# Side-chain swaps in a minibinder for ribosomal protein bL17

The starting design is a 78-residue minibinder built from helices and strands, and modelling cannot say with confidence how it sits on its target. That target is the large ribosomal subunit protein bL17 from Bacteria candidate phyla.

Target sequence: MRHQKSGKKLGRTRDPRKALLRSLATSFVLNNGKIKTTKTKAQAVRPIIEKYITASKKNELAVKRNLEKYFYTGKAVKKLLEEIGPKYKDRKGGYTRIIKIGPRSGDQAQMVSLELV

Starting design: MVRIVELTEEEIKKLNSPSAKRLLEQHRKGNRVLAMIFRDKKGDDDVALYYLEKDKNGKEQMIAFEARPMTEEEIKNQ

Co-folded model of the target and the binder:
């Protein structure tokens, strides 16, 4: 693994929000369309997940390349194109739901489950 | 590329992470603690830390606890 020597490069400022959203979206797909997290994080990643589910309905090379730019692994892209997209082919949005779980102990963060419908 | 690593209590204690204390608490309760390590095509390494908790039906549920860029020390210790 190459270490980051200079701290910054053009276009390489590490944005914690971008890393969070990419990690959550990738985890969601790899975990068969279900994650539990805070309400704030679920609400932030939900529109991104739904955008890519809509895109994954088309079996086109351009779509695959766009998914590969965002998701960390080909396995996630494969699941989107081969499993999730086809499952929701006839649905126009609304592919996910947020289910309230309740506050977690300690910091009282509101926990939810983000799931495929 | 995604790699999933189950963490031992010692490895959880060594995390330089805001959530390390809570993950340790969950591990001591018997819940498995996992790190998903992501490397994108640009070579950036990110990590998601979570634990698995059994629901009322005995199925493990992933609780995503933290996601962030990996520190340089964590990258060295992969």

All structures and binding outcomes here are computed, and none has been measured. Each design is made from the best one so far, called the reference, and compared with it.

## Design 1: R39K

Problem: Would the binder lose grip on the target with R39K, in its second strand?

Solution: Yes, its grip is predicted to loosen. Lysine keeps arginine's positive charge, but neither version has a reliable placement, so no contact explains the loss. The starting design remains the reference.

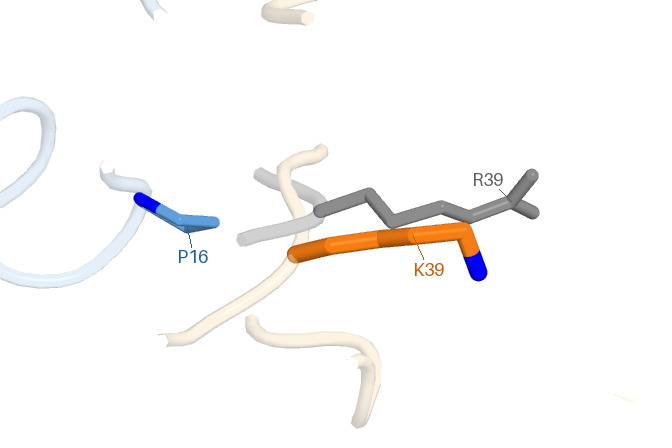
R39K near target Pro16, with the old binder laid onto the new pose; the old side chain is gray, the new one orange and target residues blue. These views use one predicted model apiece and draw its polar contacts as dashes; only those that persist from model to model count as bonds in the text.

## Design 2: V2T and R68L

Problem: What happens to binding with V2T in the first strand and R68L in the fourth?

Solution: Predicted binding goes down. One swap adds a hydroxyl and the other removes a charge. The binder's position remains uncertain, so neither can be tied to a contact, and both are dropped.

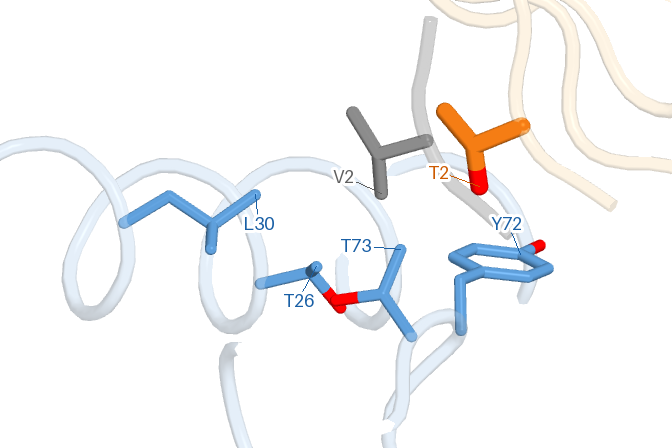
V2T with target Thr26, Leu30, Tyr72 and Thr73.

## Design 3: M62F and P69L

Problem: Where does a variant with M62F and P69L, both in the fourth strand, land relative to the reference?

Solution: Below it, by prediction. A flexible methionine becomes aromatic and proline's backbone constraint is lifted, yet the binder still finds no clear seat. The cause is unresolved, and the reference stays.

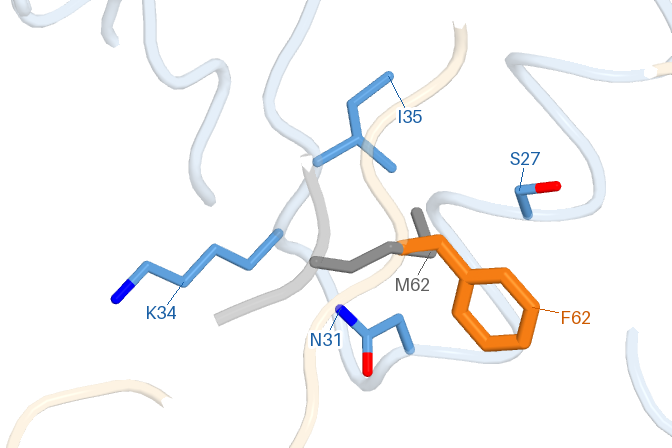
M62F with target Ser27, Asn31, Lys34 and Ile35.

## Design 4: P69L and E72D

Problem: Would P69L cost grip if paired with E72D, in the binder's third helix?

Solution: Yes, a looser grip is expected. Aspartate offers glutamate's charge on a shorter arm. P69L is common to this loss and the last, but without a dependable pose or a separate test it cannot take the blame. Neither swap is kept.

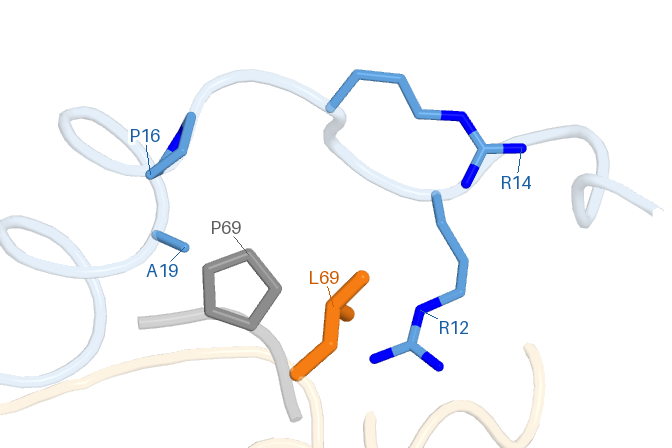
P69L with target Arg12, Arg14, Pro16 and Ala19.

## Design 5: A64V

Problem: What happens to binding with A64V, in the fourth strand?

Solution: Predicted binding rises sharply. The alanine version has no settled pose, whereas binder Val64 rests against target Leu24 and makes backbone hydrogen bonds with target Lys36 and Thr37. Valine is hydrophobic and branches at its beta carbon, which favors an extended backbone. It plausibly both covers the leucine and steadies the pairing of binder and target strands. This design becomes the reference.

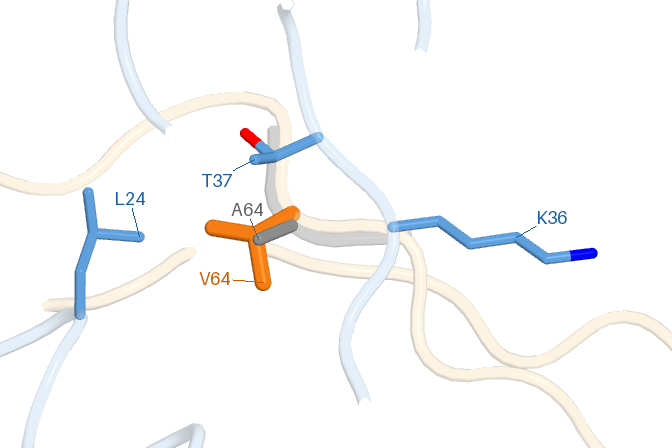
A64V with target Leu24, Lys36 and Thr37.

## Design 6: D44N and D45W

Problem: Where do D44N and D45W, neighbors in the third strand, place the binder relative to the reference?

Solution: Above it in predicted binding. Binder Asp44 lies against target Arg14, and Asn44 keeps that contact while adding a hydrogen bond. Binder Asp45 has a backbone hydrogen bond to the same arginine, which Trp45 only grazes. The amide's new bond may explain the gain, but the swaps are not tested apart. Both join the reference.

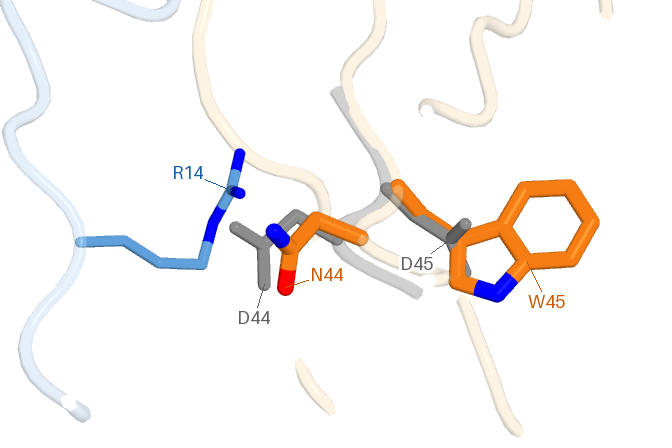
D44N and D45W with target Arg14.

## Design 7: V64L and R68F

Problem: If V64L and R68F were made in the fourth strand, would the binder lose grip?

Solution: Yes, its modelled grip loosens greatly. In the reference, binder Val64 holds target Leu24, Lys36 and Thr37, while binder Arg68 just brushes target Ala19. The variant can no longer be placed reliably. Leucine branches farther from the backbone than valine and may fit poorly, though the phenylalanine could also be responsible. Both are discarded.

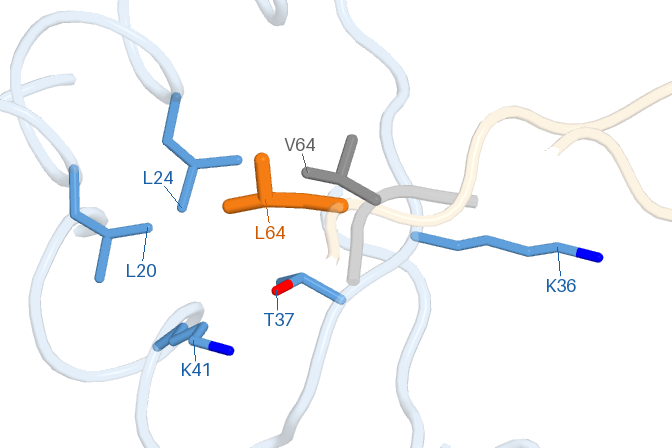
V64L with target Leu20, Leu24, Lys36, Thr37 and Lys41.

## Design 8: F65E

Problem: How does binding respond to F65E, in the fourth strand?

Solution: It is predicted to go up a great deal. Binder Phe65 hardly reaches target Lys41 and Met111, while Glu65 forms a salt bridge with target Arg104. Packing also appears elsewhere: binder Arg22, Met36 and Val64 meet target Arg104, Leu30 and Ile35, respectively. A polar partner for the target arginine seems more useful than a mostly idle ring. This is the new reference.

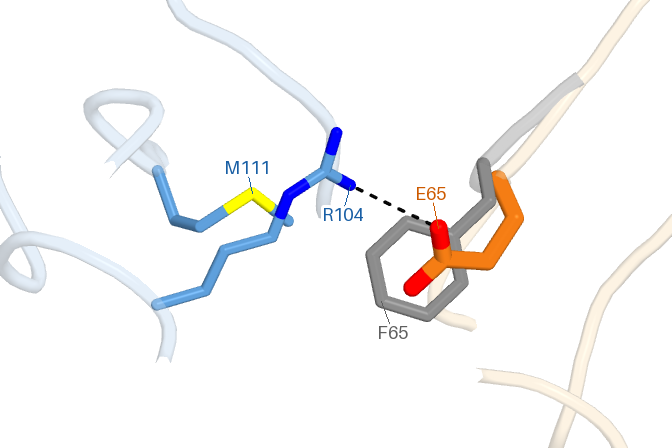
F65E with target Arg104 and Met111.

## Design 9: V64Q and R68M

Problem: Where does the fourth-strand pair V64Q and R68M land against the reference?

Solution: Far below it, as computed. Binder Gln64 still touches target Leu24, but trades valine's contacts with target Ile35, Lys36 and Thr37 for hydrogen bonds to Ser23 and Lys41. Binder Met68, like the arginine, only skims the target. The pose shifts, and despite new polar contacts, binder Val2 and Met36 leave target Leu30. A polar residue at 64 may upset the strand pairing, though its effect is not isolated. The reference stands.

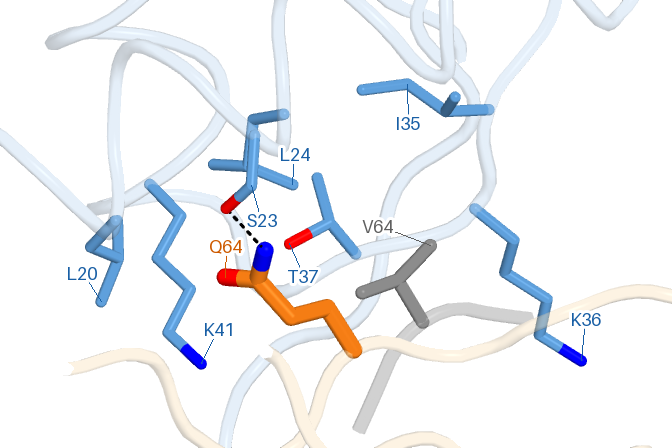
V64Q with target Ser23, Leu24, Ile35, Lys36, Thr37 and Lys41.

## Design 10: E65P

Problem: Would E65P, in the fourth strand, loosen the binder's grip?

Solution: Yes, and the predicted loss is large. The salt bridge to target Arg104 disappears, and proline finds no lasting contact. The binder moves, taking its Pro69 off target Arg14. Proline lacks a backbone amide hydrogen, so it may distort the strand as well. Glutamate stays.

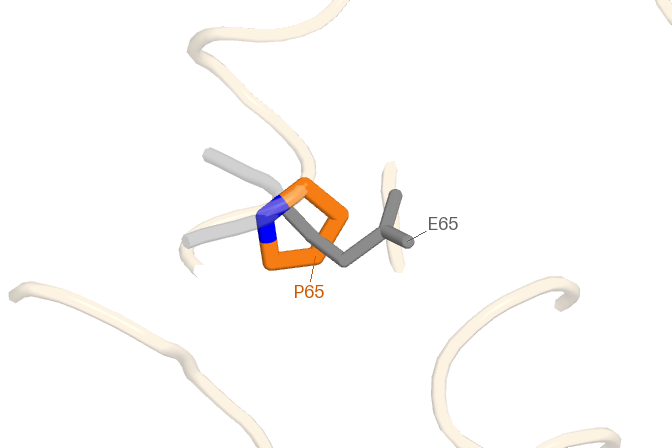
E65P, with the old binder laid onto the new pose and no target residue close enough to draw.

## Design 11: Q61D

Problem: What happens to binding with Q61D, in the fourth strand?

Solution: It is expected to stay put. Binder Gln61 hydrogen-bonds to target Lys34 and leans on Lys36, while Asp61 forms salt bridges with both. The cost of pulling water away from these charges may offset their attraction. The reference keeps glutamine.

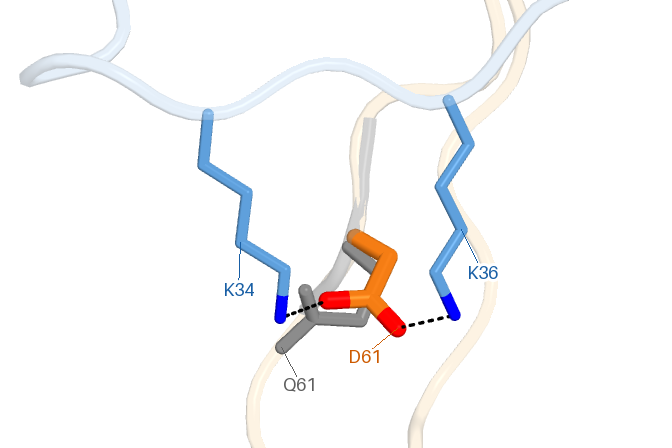
Q61D with target Lys34 and Lys36.

## Design 12: F38I and A48L

Problem: Where does the binder land with F38I in its second strand and A48L in its third?

Solution: Below the reference, by prediction. Binder Phe38 spans target Ser23, Thr26 and Tyr72, and the smaller isoleucine loses Thr26. Binder Leu48 meets target Ser23, where alanine only grazed Ser27. Among other changes, binder Asp40 loses its salt bridge to target Arg22. Either the missing ring or the added bulk could unsettle this patch, and neither swap is kept.

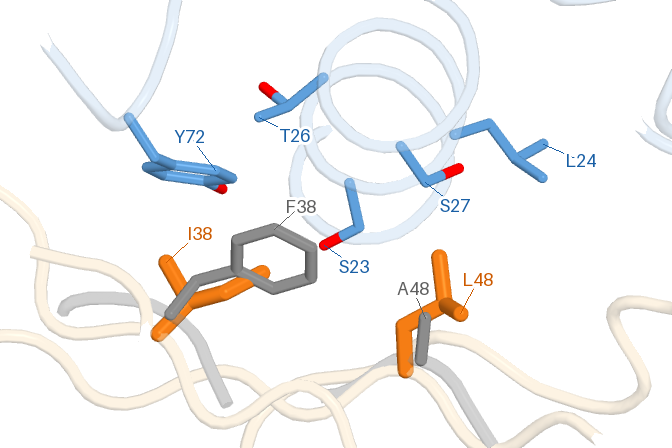
F38I and A48L with target Ser23, Leu24, Thr26, Ser27 and Tyr72.

## Design 13: G43I and A67M

Problem: Would the binder lose grip with G43I in the third strand and A67M in the fourth?

Solution: Yes, its computed grip weakens severely, and no trustworthy pose remains. Binder Ala67 nestles against target Leu20 and Leu24, where methionine may be too large. Binder Gly43 has no stable contact, but may allow a backbone shape that isoleucine resists. Both swaps are dropped.

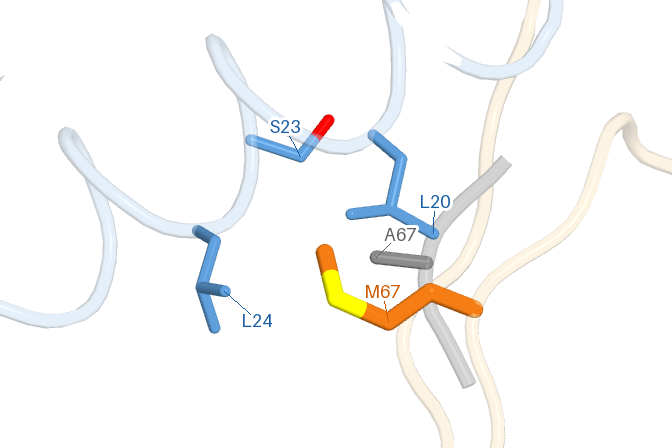
A67M with target Leu20, Ser23 and Leu24.

## Design 14: E11T

Problem: What does E11T, in the binder's first helix, do to binding?

Solution: Predicted binding stays about the same. Neither glutamate nor threonine keeps contact with the target, which probably explains why removing the charge matters little. The reference is unchanged.

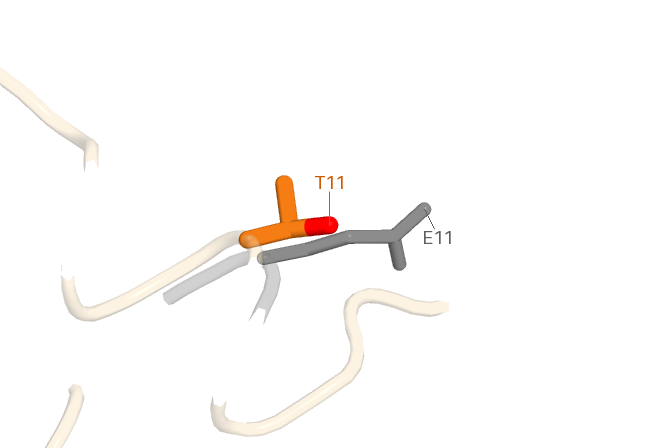
E11T, with no target residue near enough to draw.

## Design 15: F38Y and K41Y

Problem: Where do F38Y in the second strand and K41Y in the following loop leave the binder?

Solution: Below the reference in predicted binding. Binder Tyr38 retains target Tyr72 but loses Ser23 and Thr26. Binder Tyr41 lies on target Lys69, replacing lysine's faint contact with Glu68. The pose shifts, forming some new bonds but breaking the backbone bond between binder Met1 and target Tyr72. The added hydroxyl at 38 may be hard to accommodate, or the loop's new ring may draw the binder aside. Neither is carried forward.

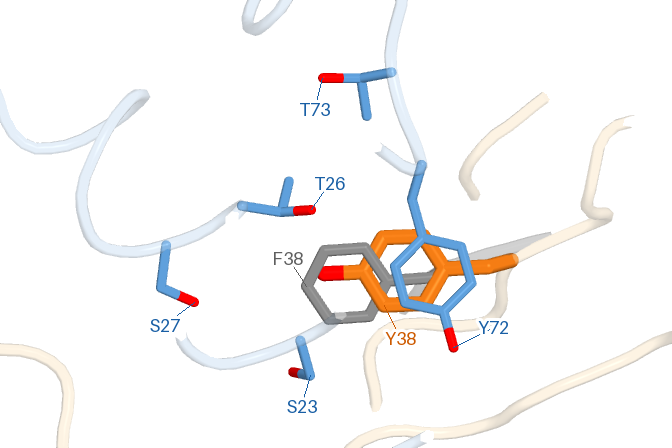
F38Y with target Ser23, Thr26, Ser27, Tyr72 and Thr73.

## Design 16: E72Q

Problem: If E72Q were made in the third helix, would the binder lose grip?

Solution: No, its modelled grip is about the same. Neither binder Glu72 nor Gln72 engages the target consistently, so this charge appears dispensable. The swap is not adopted.

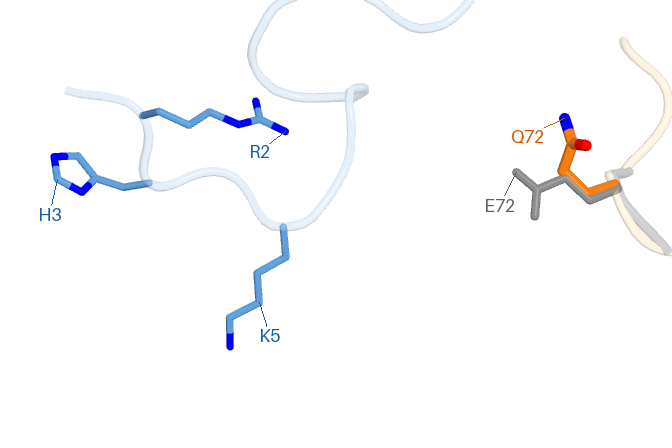
E72Q with target Arg2, His3 and Lys5.

## Design 17: E65Q

Problem: What happens to binding with E65Q, in the fourth strand?

Solution: It is predicted to hold steady. The salt bridge to target Arg104 becomes a hydrogen bond. Since phenylalanine and proline both fare far worse, this position seems to need a polar partner for the arginine, with a full charge optional. The reference keeps glutamate.

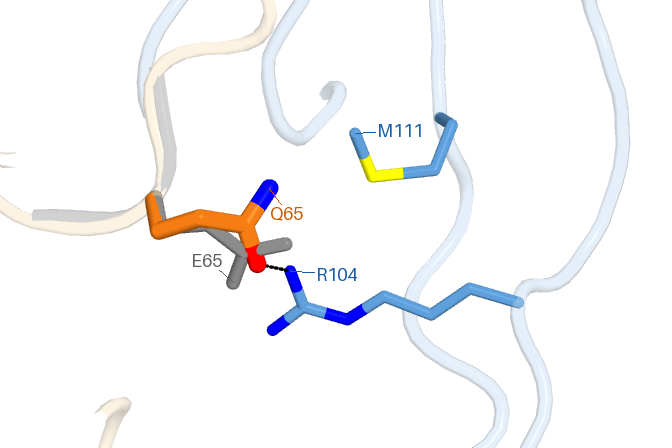
E65Q with target Arg104 and Met111.

## Design 18: M62F and P69L

Problem: Where do the fourth-strand swaps M62F and P69L land when made on the current reference?

Solution: Far below it, as modelled. Binder Phe62 keeps methionine's contacts with target Asn31 and Lys36 and adds Ser27 and Ile35. Binder Leu69 covers target Arg14, Pro16 and Ala19, as proline does. These local contacts do not explain the drop, although binder Met36 and Asp46 lose target Leu30 and Ala19, respectively. Extra bulk or a freer backbone might disturb the wider fit. The pair is again dropped.

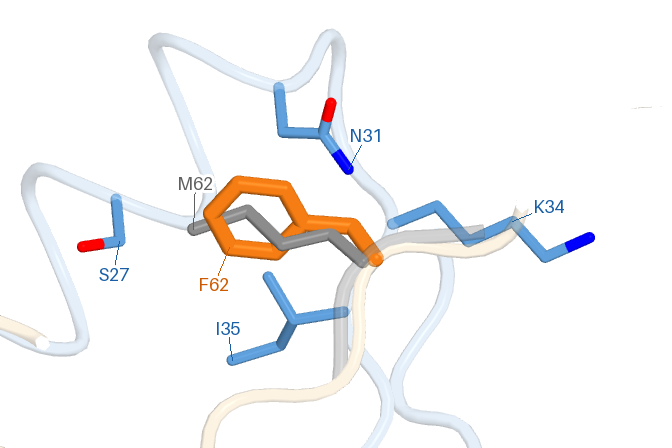
M62F with target Ser27, Asn31, Lys34 and Ile35.

## Design 19: R39A and V64I

Problem: Would R39A in the second strand and V64I in the fourth cost the binder grip?

Solution: No, its expected grip hardly changes. Binder residue 39 only brushes target Tyr72 in either form. Binder Ile64 preserves valine's packing and backbone bonds, suggesting that their shared beta branching suits the site. Elsewhere, binder Val2 gains target Tyr72 while binder Met36 loses target Leu30. The reference stays.

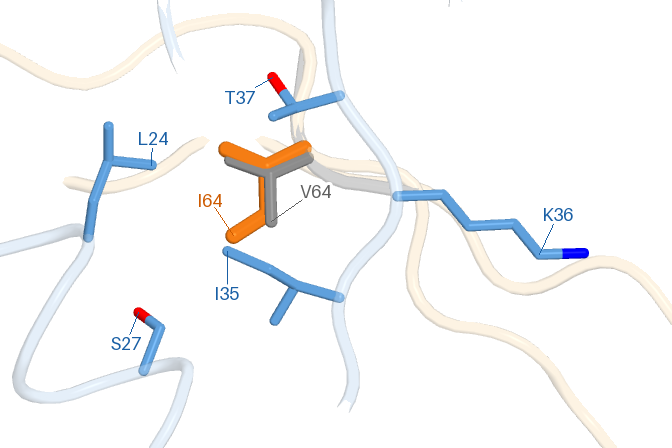
V64I with target Leu24, Ser27, Ile35, Lys36 and Thr37.

## What the predictions favor

The best overall is design 8, which carries D44N, D45W, A64V and F65E. It has a confidently modelled interface and is predicted to bind far better than the start.

Final design: MVRIVELTEEEIKKLNSPSAKRLLEQHRKGNRVLAMIFRDKKGNWDVALYYLEKDKNGKEQMIVEEARPMTEEEIKNQ

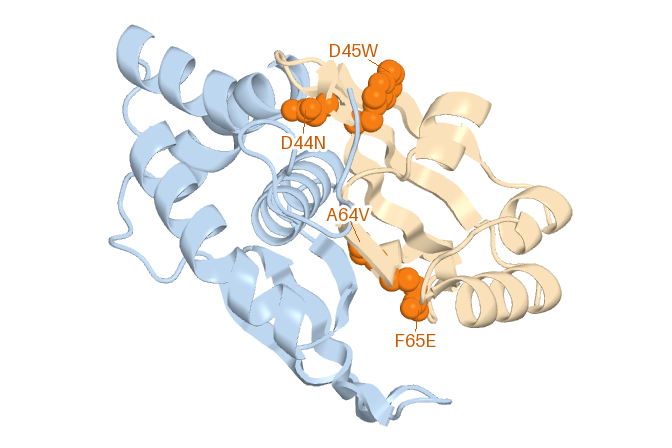
The whole final complex, with the target pale blue, the binder pale orange and side chains that differ from the start as orange spheres.

The predictions favor a binder whose fourth strand pairs with the target's backbone at Lys36, through binder residues 62 and 64. Position 64 does best with a beta-branched hydrophobic residue, valine or isoleucine, against target Leu24 and Ile35. Position 65 does best with glutamate or glutamine reaching target Arg104.

Around that strand, the evidence comes from paired swaps and is less certain. It favors keeping binder Phe38 across target Ser23, Thr26 and Tyr72, a small binder Ala67 beside target Leu20 and Leu24, and the binder's Met62 and Pro69. Binder Asn44 and Trp45 are favored together near target Arg14.

The predictions argue against proline or phenylalanine at binder position 65 and alanine at 64, and more tentatively against leucine or glutamine at 64 and bulk at 67. Extra salt bridges at 61 and charge removal at 11 or 72 bring no expected gain.